# Mutating an antibody Fv against a TraR/DksA family regulator

The target is a TraR/DksA family transcriptional regulator from Roseateles, possibly a single domain of it. The binding site combines helical surface near the N-terminus with a later loop, rich in glycine and acidic residues, and its flanking helices. All structures and outcomes here are model predictions, and none has been measured experimentally.

Target sequence: MDTSTNSQLASLRQSLESRLSALQAELLAAQRARGAAQDEPEAGDTKDLADRLQHDELDEAQVHRELGAMAAIEAALRRVDDGSYGDCIDCGEPVGLARLQLLPAASRCAACQGLHESRWSRRSE

Starting Fv: VH: EVQLVQSGAEVKKPGESLKISCKGSGYDFTGSFMGWVRQMPGKGLEWMGIIRPYDSDTRYSPSFQGQVTISADKSISTAYLQWSSLKASDTAMYYCARVSTGLKIKGISIWGQGTMVTVSS VL: DIQMTQSPSTLSASVGDRVTITCRASQSIGDDLAWYQQRPGKAPKLLIYKASNLKSGVPSRFSGSGSGTEFTLTISSLQPDDFATYYCQHYDSSSRQATFGQGTKVEIK

Folding the sequences together gives this model.
């Protein structure tokens, strides 16, 4: 029968919630590791200080990326709750089930996502 | 919070023109379609038509084709329903409606509060 | 052109009754059917989407079932706030047309 879409919506919601929880756990673990590293000061070895600062910069870039992913998941969950999940936020056409199965937090159809990425690529130039 | 706020009640005479409005807030206005529904006094709900605000692509119910104009101004998140010459039979409540076309809800997710239009001599 | 026929047109019931409203489509629509409640003097509101899914905040005494051409809305134990008119609706994405049933008014017996 045609109840498979309802089952897949429930599965997509669960996938979003699981990924959100995993990202939250990763950020908490990274914050504890960073705090622990700062609580163990090393004797004035310049190389060790440079290594810690370089490591911190890499951690900061990953933290920014993960916060962005969490924000996208939270936005997708709000759209599940208000009934608009699967509508392209730019043009209102369907995002498509196949696309959502691969990218559950996707907010744009493939066409509008391509336009969005072209604009941001040009700006980064 | 998603809201559709319609313009106020109208009292008109036959032959006059009218344009009523529906402003959407709390969502990406171009990320949903906007429909219009008529309800004559004591009667059921009648589908009038729908617009995609992204590009103003508009589809009318056959019963309303040529009877009304549906339009939108996406820069102010507003849709419109418009008559060039009102008739007494246009007396009704008019609702705007946010329409989802995606995976979950296919149809009306949110209704405006309605605009009462009264056309009488 | 898809037609939606509701039955009954009017239903008299008492608080606590189990109420069932039927909607028939003139051709198969899968599960693309919604139910709306309209209280007197108010705008309609969505109760059920995709035939059987409750909108967030809708009491669990409301349920929907069916697929293809025949659908039901059930209120398991009618409450005072449930005296209203109920509409089924199909939306066809390809034509972007909606069709409503004629409505079922649920009145106090």
């Amino acid at each position: 029968m045609d109840t498979s879409t309802n089952s897949q919506l429930a599965s997509l919601r669960q996938s979003l919630e699981s990924r959100l929880s995993a990202l939250q756990a990763e950020l908490l673990a990274a914050q504890r590791a960073r705090g622990a590293a700062q609580d163990e000061p090393e004797a004035g070895d310049t190389k060790d200080l440079a290594d810690r600062l370089q490591h911190d910069e890499l951690d900061e870039a990953q933290v920014h990326r993960e916060l962005g992913a969490m924000a996208a998941i939270e936005a997708a969950l709000r759209r599940v709750d208000d009934g608009s999940y699967g509508d392209c936020i730019d043009c209102g056409e369907p995002v498509g089930l196949a696309r959502l199965q691969l990218l559950p937090a996707a907010s744009r159809c493939a066409a509008c996502q391509g336009l969005h990425e072209s604009r941001w690529s040009r700006r980064s130039e | 919070e998603v809201q559709l706020v319609q313009s106020g009640a109208e009292v008109k005479k036959p032959g006059e023109s009218l344009k009523i409005s529906c402003k959407g807030s709390g969502y990406d206005f171009t990320g949903s379609f906007m429909g219009w529904v008529r309800q004559m006094p004591g009667k059921g709900l009648e589908w009038m038509g729908i617009i995609r605000p992204y590009d103003s692509d508009t589809r009318y119910s056959p019963s309303f084709q040529g009877q009304v104009t549906i339009s939108a101004d996406k820069s102010i998140s507003t849709a419109y329903l418009q008559w060039s010459s009102l008739k007494a039979s246009d007396t009704a409540m008019y609702y705007c409606a946010r329409v989802s076309t995606g995976l979950k809800i296919k149809g009306i997710s949110i209704w405006g509060q309605g605009t009462m239009v009264t056309v009488s001599s | 052109d898809i037609q939606m026929t509701q039955s009954p047109s009017t239903l008299s019931a008492s608080v606590g009754d189990r109420v069932t409203i039927t909607c028939r489509a003139s051709q198969s629509i899968g599960d693309d059917l919604a139910w709306y409640q309209q209280r007197p003097g108010k705008a309609p509101k969505l109760l059920i989407y995709k035939a059987s899914n409750l909108k967030s905040g809708v009491p669990s005494r409301f349920s929907g079932s069916g697929s293809g051409t025949e659908f039901t809305l059930t209120i398991s134990s009618l409450q005072p706030d449930d005296f209203a008119t109920y509409y089924c609706q199909h939306y066809d994405s390809s034509s972007r047309q909606a069709t409503f049933g004629q409505g079922t008014k649920v009145e106090i017996k």

Residues are numbered sequentially along each chain, without an antibody numbering scheme. Each mutant is made from and compared with the working design, the best so far.

## Heavy-chain Gly102His and light-chain Ser52Phe

The backbone of Gly102, in CDR-H3, hydrogen-bonds to target Asp87, while Ser52 in CDR-L2 grazes target Asn6. The mutant is less likely to bind, by the model, and is discarded. It has no reliable pose. Histidine may crowd a spot where the backbone approaches the target closely, though the phenylalanine could also be responsible.

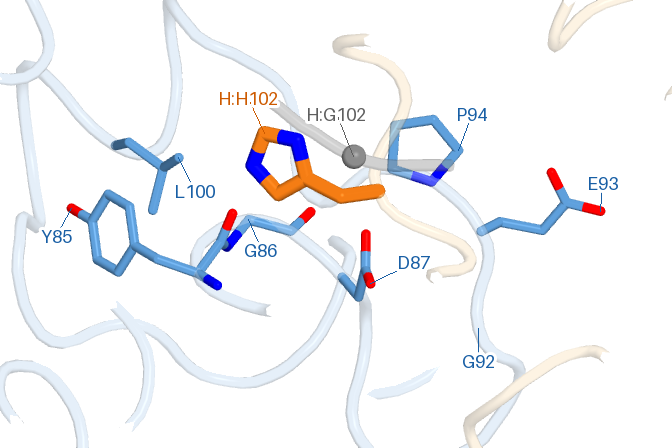
Heavy-chain Gly102His, laid onto the earlier pose near target Asp87 and Gly92, with the old side chain gray, the new one orange and target residues blue. Throughout, dashed lines are the polar contacts of just the one model drawn; the text follows the consensus of the predictions, so the two can differ.

## Heavy-chain Lys104Phe

Lys104 in CDR-H3 lies against target Leu9 and Gly83 and hydrogen-bonds to the Val80 backbone. Its replacement is predicted to be helpful, and the mutant becomes the working design. Phe104 nestles among target Thr5, Gln8, Leu9, Leu12 and Tyr85, and CDR-H1 gains contact with target Ile89. This largely hydrophobic patch probably suits a ring better than a charged amine.

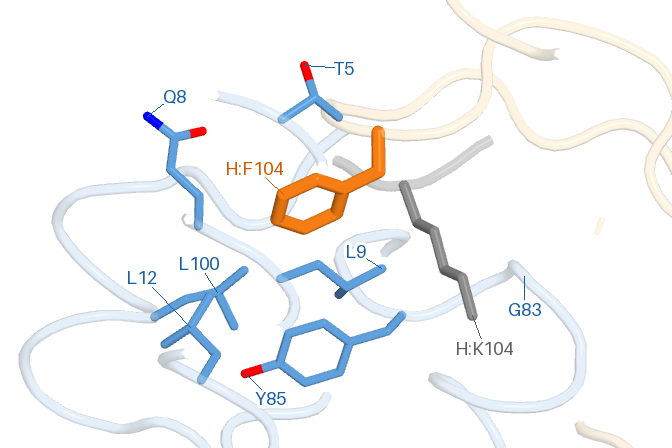
Heavy-chain Lys104Phe among target Gln8, Leu9, Leu12 and Tyr85.

## Heavy-chain Asp28Tyr and Gly31His

Both CDR-H1 residues meet target Ile89, Asp28 through packing and Gly31 through a backbone-to-backbone hydrogen bond. The pair is predicted to be harmful and is dropped. Tyr28 still touches Ile89, but His31 engages target Asp90, Cys91 and Gly92 instead, while heavy-chain Arg52 and Tyr54 lose some packing there. The histidine may be displacing its neighbours.

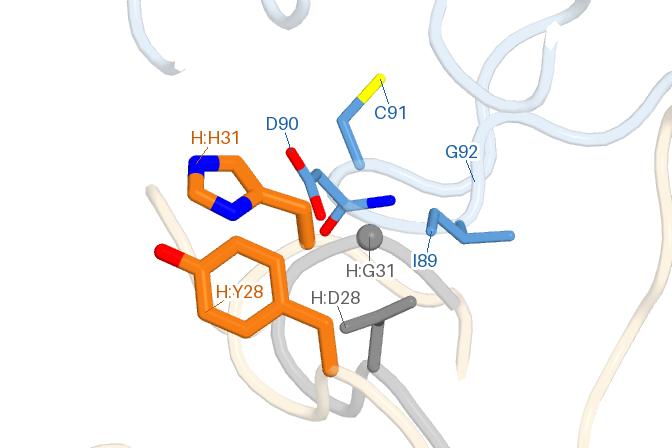
Heavy-chain Gly31His and Asp28Tyr beside target Ile89 to Gly92, with the old binder laid onto the new pose.

## Heavy-chain Leu103Arg and light-chain Lys55Phe

Leu103 in CDR-H3 rests on target Leu97, and Lys55 in CDR-L2 only brushes target Asp81. By the model, this mutant is more likely to bind, so both mutations are kept. Arg103 retains the Leu97 contact and adds a hydrogen bond to target Gln8, while Phe55 lies against target Asp82. Arginine's long stem and polar tip plausibly suit this mixed surface, but either mutation could supply the gain.

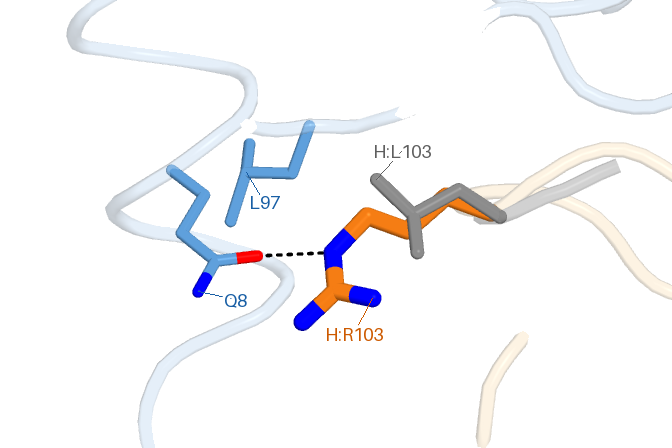
Heavy-chain Leu103Arg with target Gln8 and Leu97.

## Heavy-chain Tyr54His and light-chain Arg96Ile

Tyr54 in CDR-H2 covers target Asp90 and Cys91, and Arg96 in CDR-L3 forms a salt bridge with target Glu93. The mutations are predicted to be very harmful, and neither is kept. His54 still touches Cys91 and bonds to the Asp90 backbone, but Ile96 makes no lasting contact. The missing salt bridge is a likely cause, although heavy-chain Thr30 and Phe33 also lose their hold.

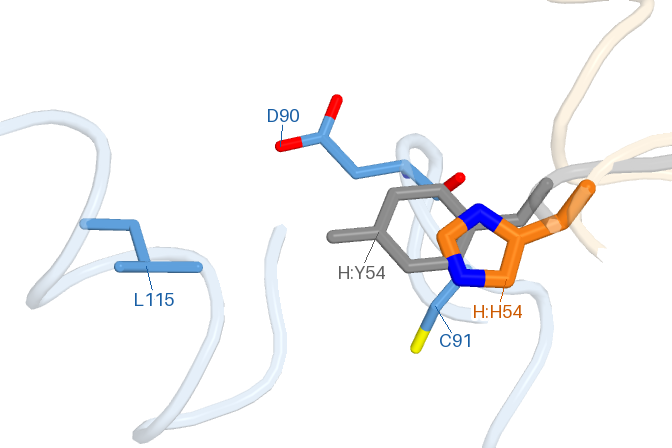
Heavy-chain Tyr54His near target Asp90 and Cys91.

## Heavy-chain Thr30Ser and Phe33Leu

In CDR-H1, Thr30 hydrogen-bonds to the backbones of target Asp90 and Gly92, and Phe33 lies over Gly92. The model makes this mutant much less likely to bind, and the working design stands. Ser30 keeps only the Asp90 bond, and Leu33 has no stable contact. Glycine exposes flat backbone, which a ring may cover better than leucine does, though the two mutations are not separated.

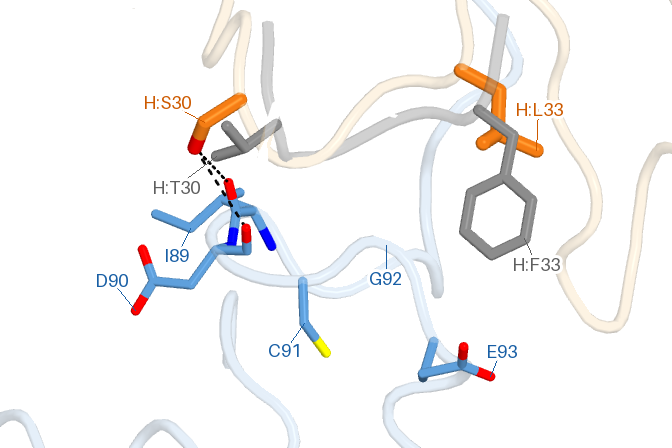
Heavy-chain Thr30Ser and Phe33Leu beside target Asp90, Gly92 and Glu93.

## Heavy-chain Asp28Tyr and light-chain Ser56Gly

Asp28 touches target Ile89, and Ser56 in CDR-L2 touches target Asp81. The pair is predicted to be harmless but brings no gain, so it is not adopted. Tyr28 maintains the Ile89 contact, whereas Gly56 lets go of the target. Tyrosine thus appears tolerated, which points to Gly31His as the likelier problem in the earlier pairing.

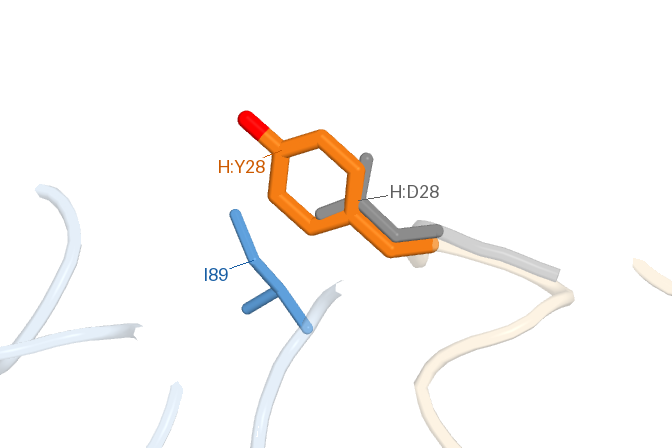
Heavy-chain Asp28Tyr next to target Ile89.

## Heavy-chain Arg98Asn and Thr101Ser, light-chain Lys50Arg and Arg96Ser

In CDR-H3, Arg98 forms a salt bridge with target Asp82 and a hydrogen bond with Ser84, while Thr101 bonds to the target's Gly92 backbone. Light-chain Lys50 touches target Thr5, and Arg96 pairs with Glu93. Binding becomes far less likely, by the model, and the set is rejected. No dependable pose emerges. Removing arginines that face acidic residues is a plausible cause, but no mutation is isolated.

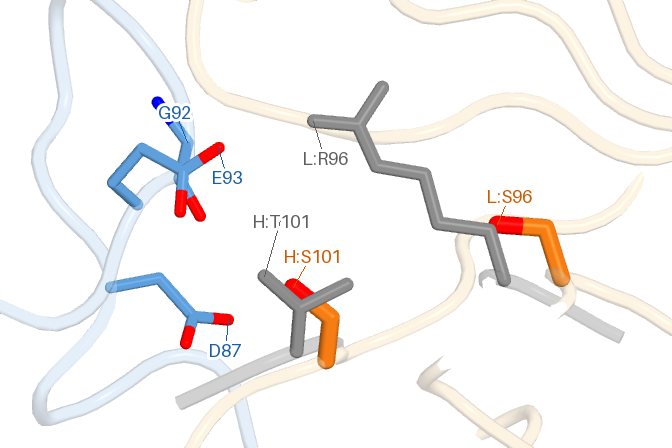
Heavy-chain Thr101Ser and light-chain Arg96Ser near target Asp87, Gly92 and Glu93.

## Heavy-chain Ile105Val and Ser109Leu

Within CDR-H3, Ile105 sits against target Gly83, and Ser109 just reaches target Asp82. These mutations are predicted to be helpful and enter the working design. Val105 preserves the Gly83 contact, and Leu109 extends over Gly83 and Ser84. Together they may fit these small target residues more snugly.

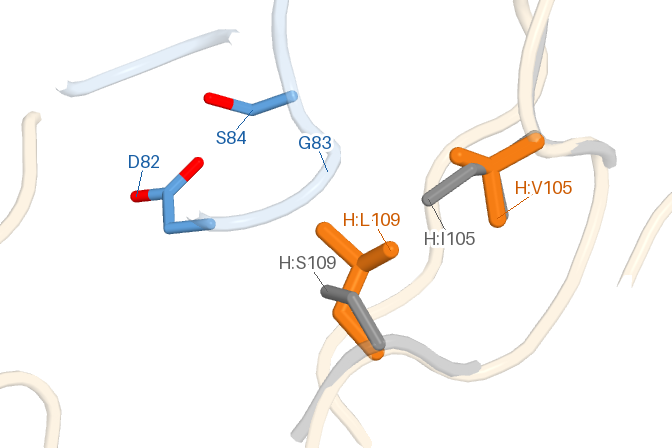
Heavy-chain Ser109Leu and Ile105Val beside target Asp82, Gly83 and Ser84.

## Heavy-chain Asp28Ser, Met34Ile and Tyr54Phe, light-chain Tyr91Leu

Asp28 contacts target Ile89, and Tyr54 contacts target Asp90 and Cys91. Met34 and Tyr91 have no persistent target contact. The mutant is more likely to bind, by the model, and all four mutations carry forward. Ser28 adds a hydrogen bond to the Ile89 backbone, Phe54 keeps the tyrosine's partners, and Ile34 and Leu91 remain out of contact. Removing a negative charge near an acidic loop may help. However, hydrogen bonds to target Asp87 and Gly92 disappear elsewhere, so the contacts do not fully explain the gain.

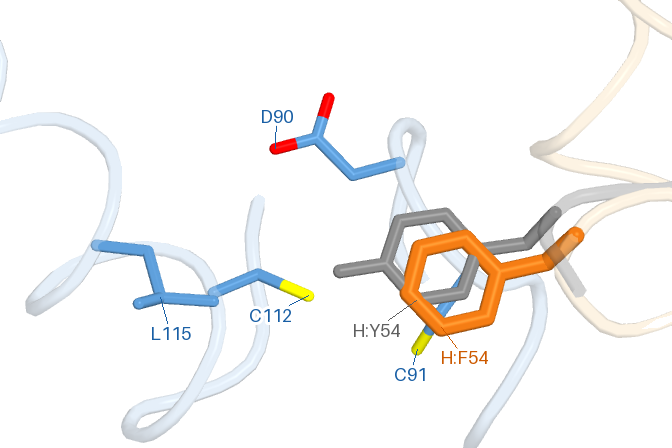
Heavy-chain Tyr54Phe near target Asp90, Cys91 and Leu115.

## Heavy-chain Phe54Lys, Ser100His and Gly102Tyr, light-chain Ser56Lys

Phe54 lies on target Asp90 and Cys91. Ser100 hydrogen-bonds to target Asp87, which Gly102 now only skims, and Ser56 bonds to the target's Asp81 backbone. The combination is predicted to be severely harmful and is abandoned. The model cannot place the binder with confidence. Bulk near Asp87 is a suspect, as with Gly102His, but the lysines may contribute.

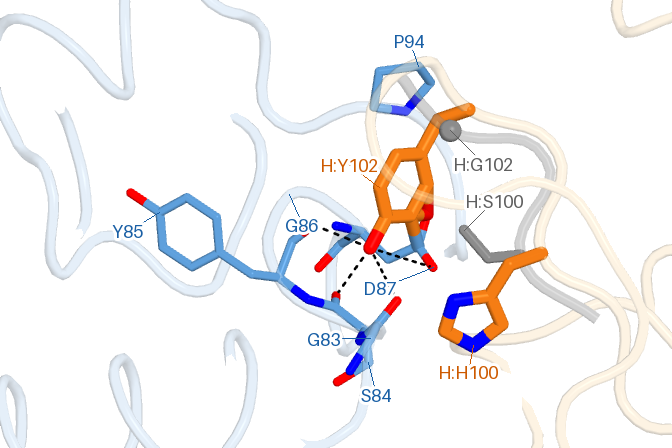
Heavy-chain Gly102Tyr and Ser100His near target Tyr85, Gly86 and Asp87.

## Heavy-chain Arg52Glu and light-chain Asp31Ser

Arg52 in CDR-H2 lies along target Glu93 and forms a salt bridge with it, while Asp31 in CDR-L1 has marginal contact with target Thr5. This mutant is far less likely to bind, by the model, and is set aside. Its pose is uncertain. The charge reversal probably dominates, since it would turn attraction to Glu93 into repulsion.

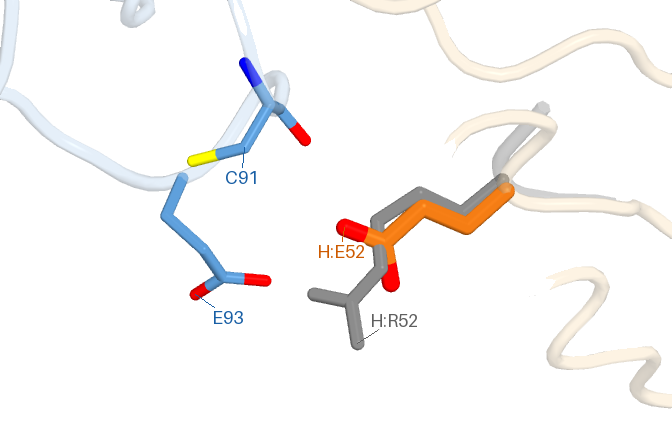
Heavy-chain Arg52Glu, laid onto the earlier pose near target Cys91 and Glu93.

## Heavy-chain Phe104Leu

Phe104 now contacts target Gln8, Leu9, Tyr85, Gly86 and Leu100. The substitution is predicted to be harmful, so phenylalanine stays. Leu104 reaches only target Thr5 and Tyr85, and neighbouring Arg103 leaves target Leu97. With both lysine and leucine faring worse, the patch seems to need a broad ring as well as hydrophobicity.

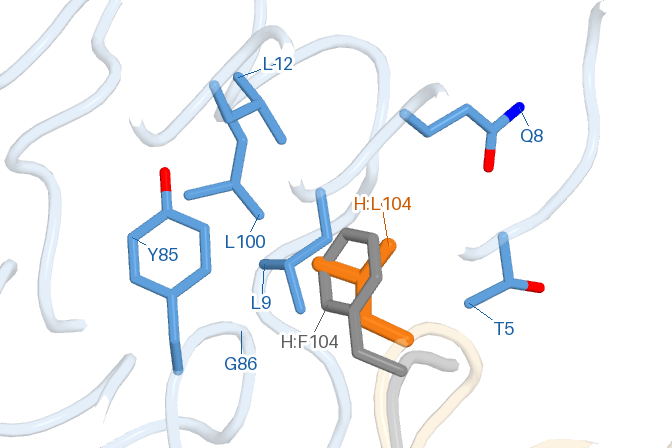
Heavy-chain Phe104Leu among target Thr5, Leu9, Tyr85 and Leu100.

## Heavy-chain Gly31Asn

Gly31 makes a backbone-to-backbone hydrogen bond with target Ile89. Asparagine here is predicted to be very harmful and is not retained. Asn31 bonds to the Ile89 backbone and touches Ile89 and Asp90, but heavy-chain Ser28 loses its contacts and Arg98 loses its salt bridge to target Asp82. As with histidine, a side chain here probably disturbs the close fit that glycine allows.

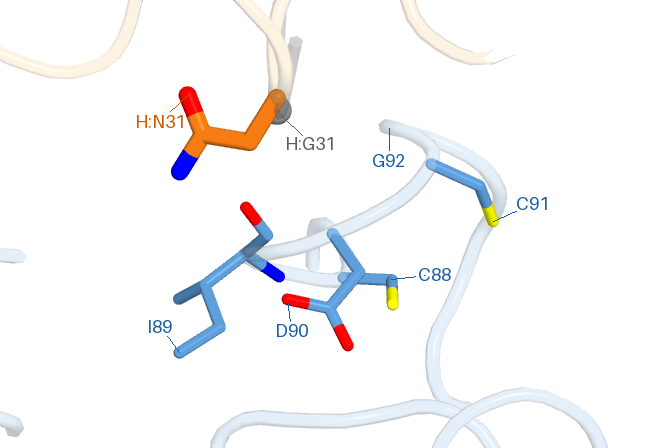
Heavy-chain Gly31Asn beside target Ile89 and Asp90.

## The final design

The best design carries heavy-chain Asp28Ser, Met34Ile, Tyr54Phe, Leu103Arg, Lys104Phe, Ile105Val and Ser109Leu, with light-chain Lys55Phe and Tyr91Leu. By the model, it is far more likely to bind than the starting Fv, and its interface is confidently predicted.

Final Fv: VH: EVQLVQSGAEVKKPGESLKISCKGSGYSFTGSFIGWVRQMPGKGLEWMGIIRPFDSDTRYSPSFQGQVTISADKSISTAYLQWSSLKASDTAMYYCARVSTGRFVKGILIWGQGTMVTVSS VL: DIQMTQSPSTLSASVGDRVTITCRASQSIGDDLAWYQQRPGKAPKLLIYKASNLFSGVPSRFSGSGSGTEFTLTISSLQPDDFATYYCQHLDSSSRQATFGQGTKVEIK

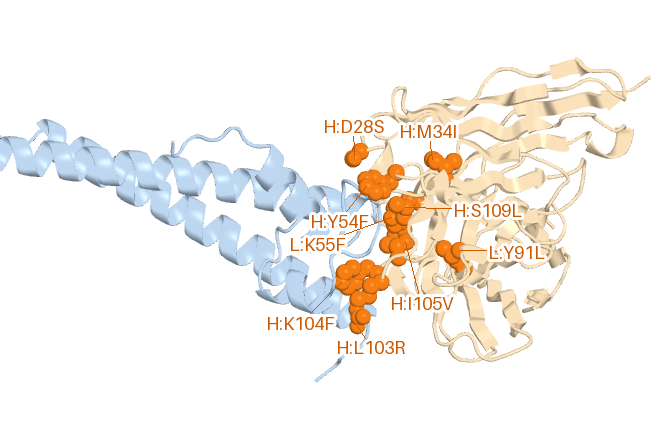
The whole final complex, with the target pale blue, the binder pale orange and side chains that differ from the start as orange spheres.

## What this target wants from a binder

The clearest predicted preferences, each tested alone, are heavy-chain phenylalanine at 104, in the patch around target Leu9 and Tyr85, and glycine at 31, against target Ile89.

The other preferences are inferred from combined mutations. The predictions favor arginines facing the acidic loop: heavy-chain Arg52 and light-chain Arg96 at target Glu93, and heavy-chain Arg98 at Asp82. In the heavy chain, they also favor rings at 33 and 54 over target Asp90 to Gly92, small hydrogen-bonding residues at 28, 30 and 100, arginine at 103, and aliphatic residues at 105 and 109 over target Gly83. Light-chain Phe55 adds cover at target Asp82.

The predictions disfavor removing or reversing the salt-bridging charges, replacing the heavy-chain rings at 33 and 104 with leucine, and adding bulk at heavy-chain 31 or 102, where the backbone runs close to the target.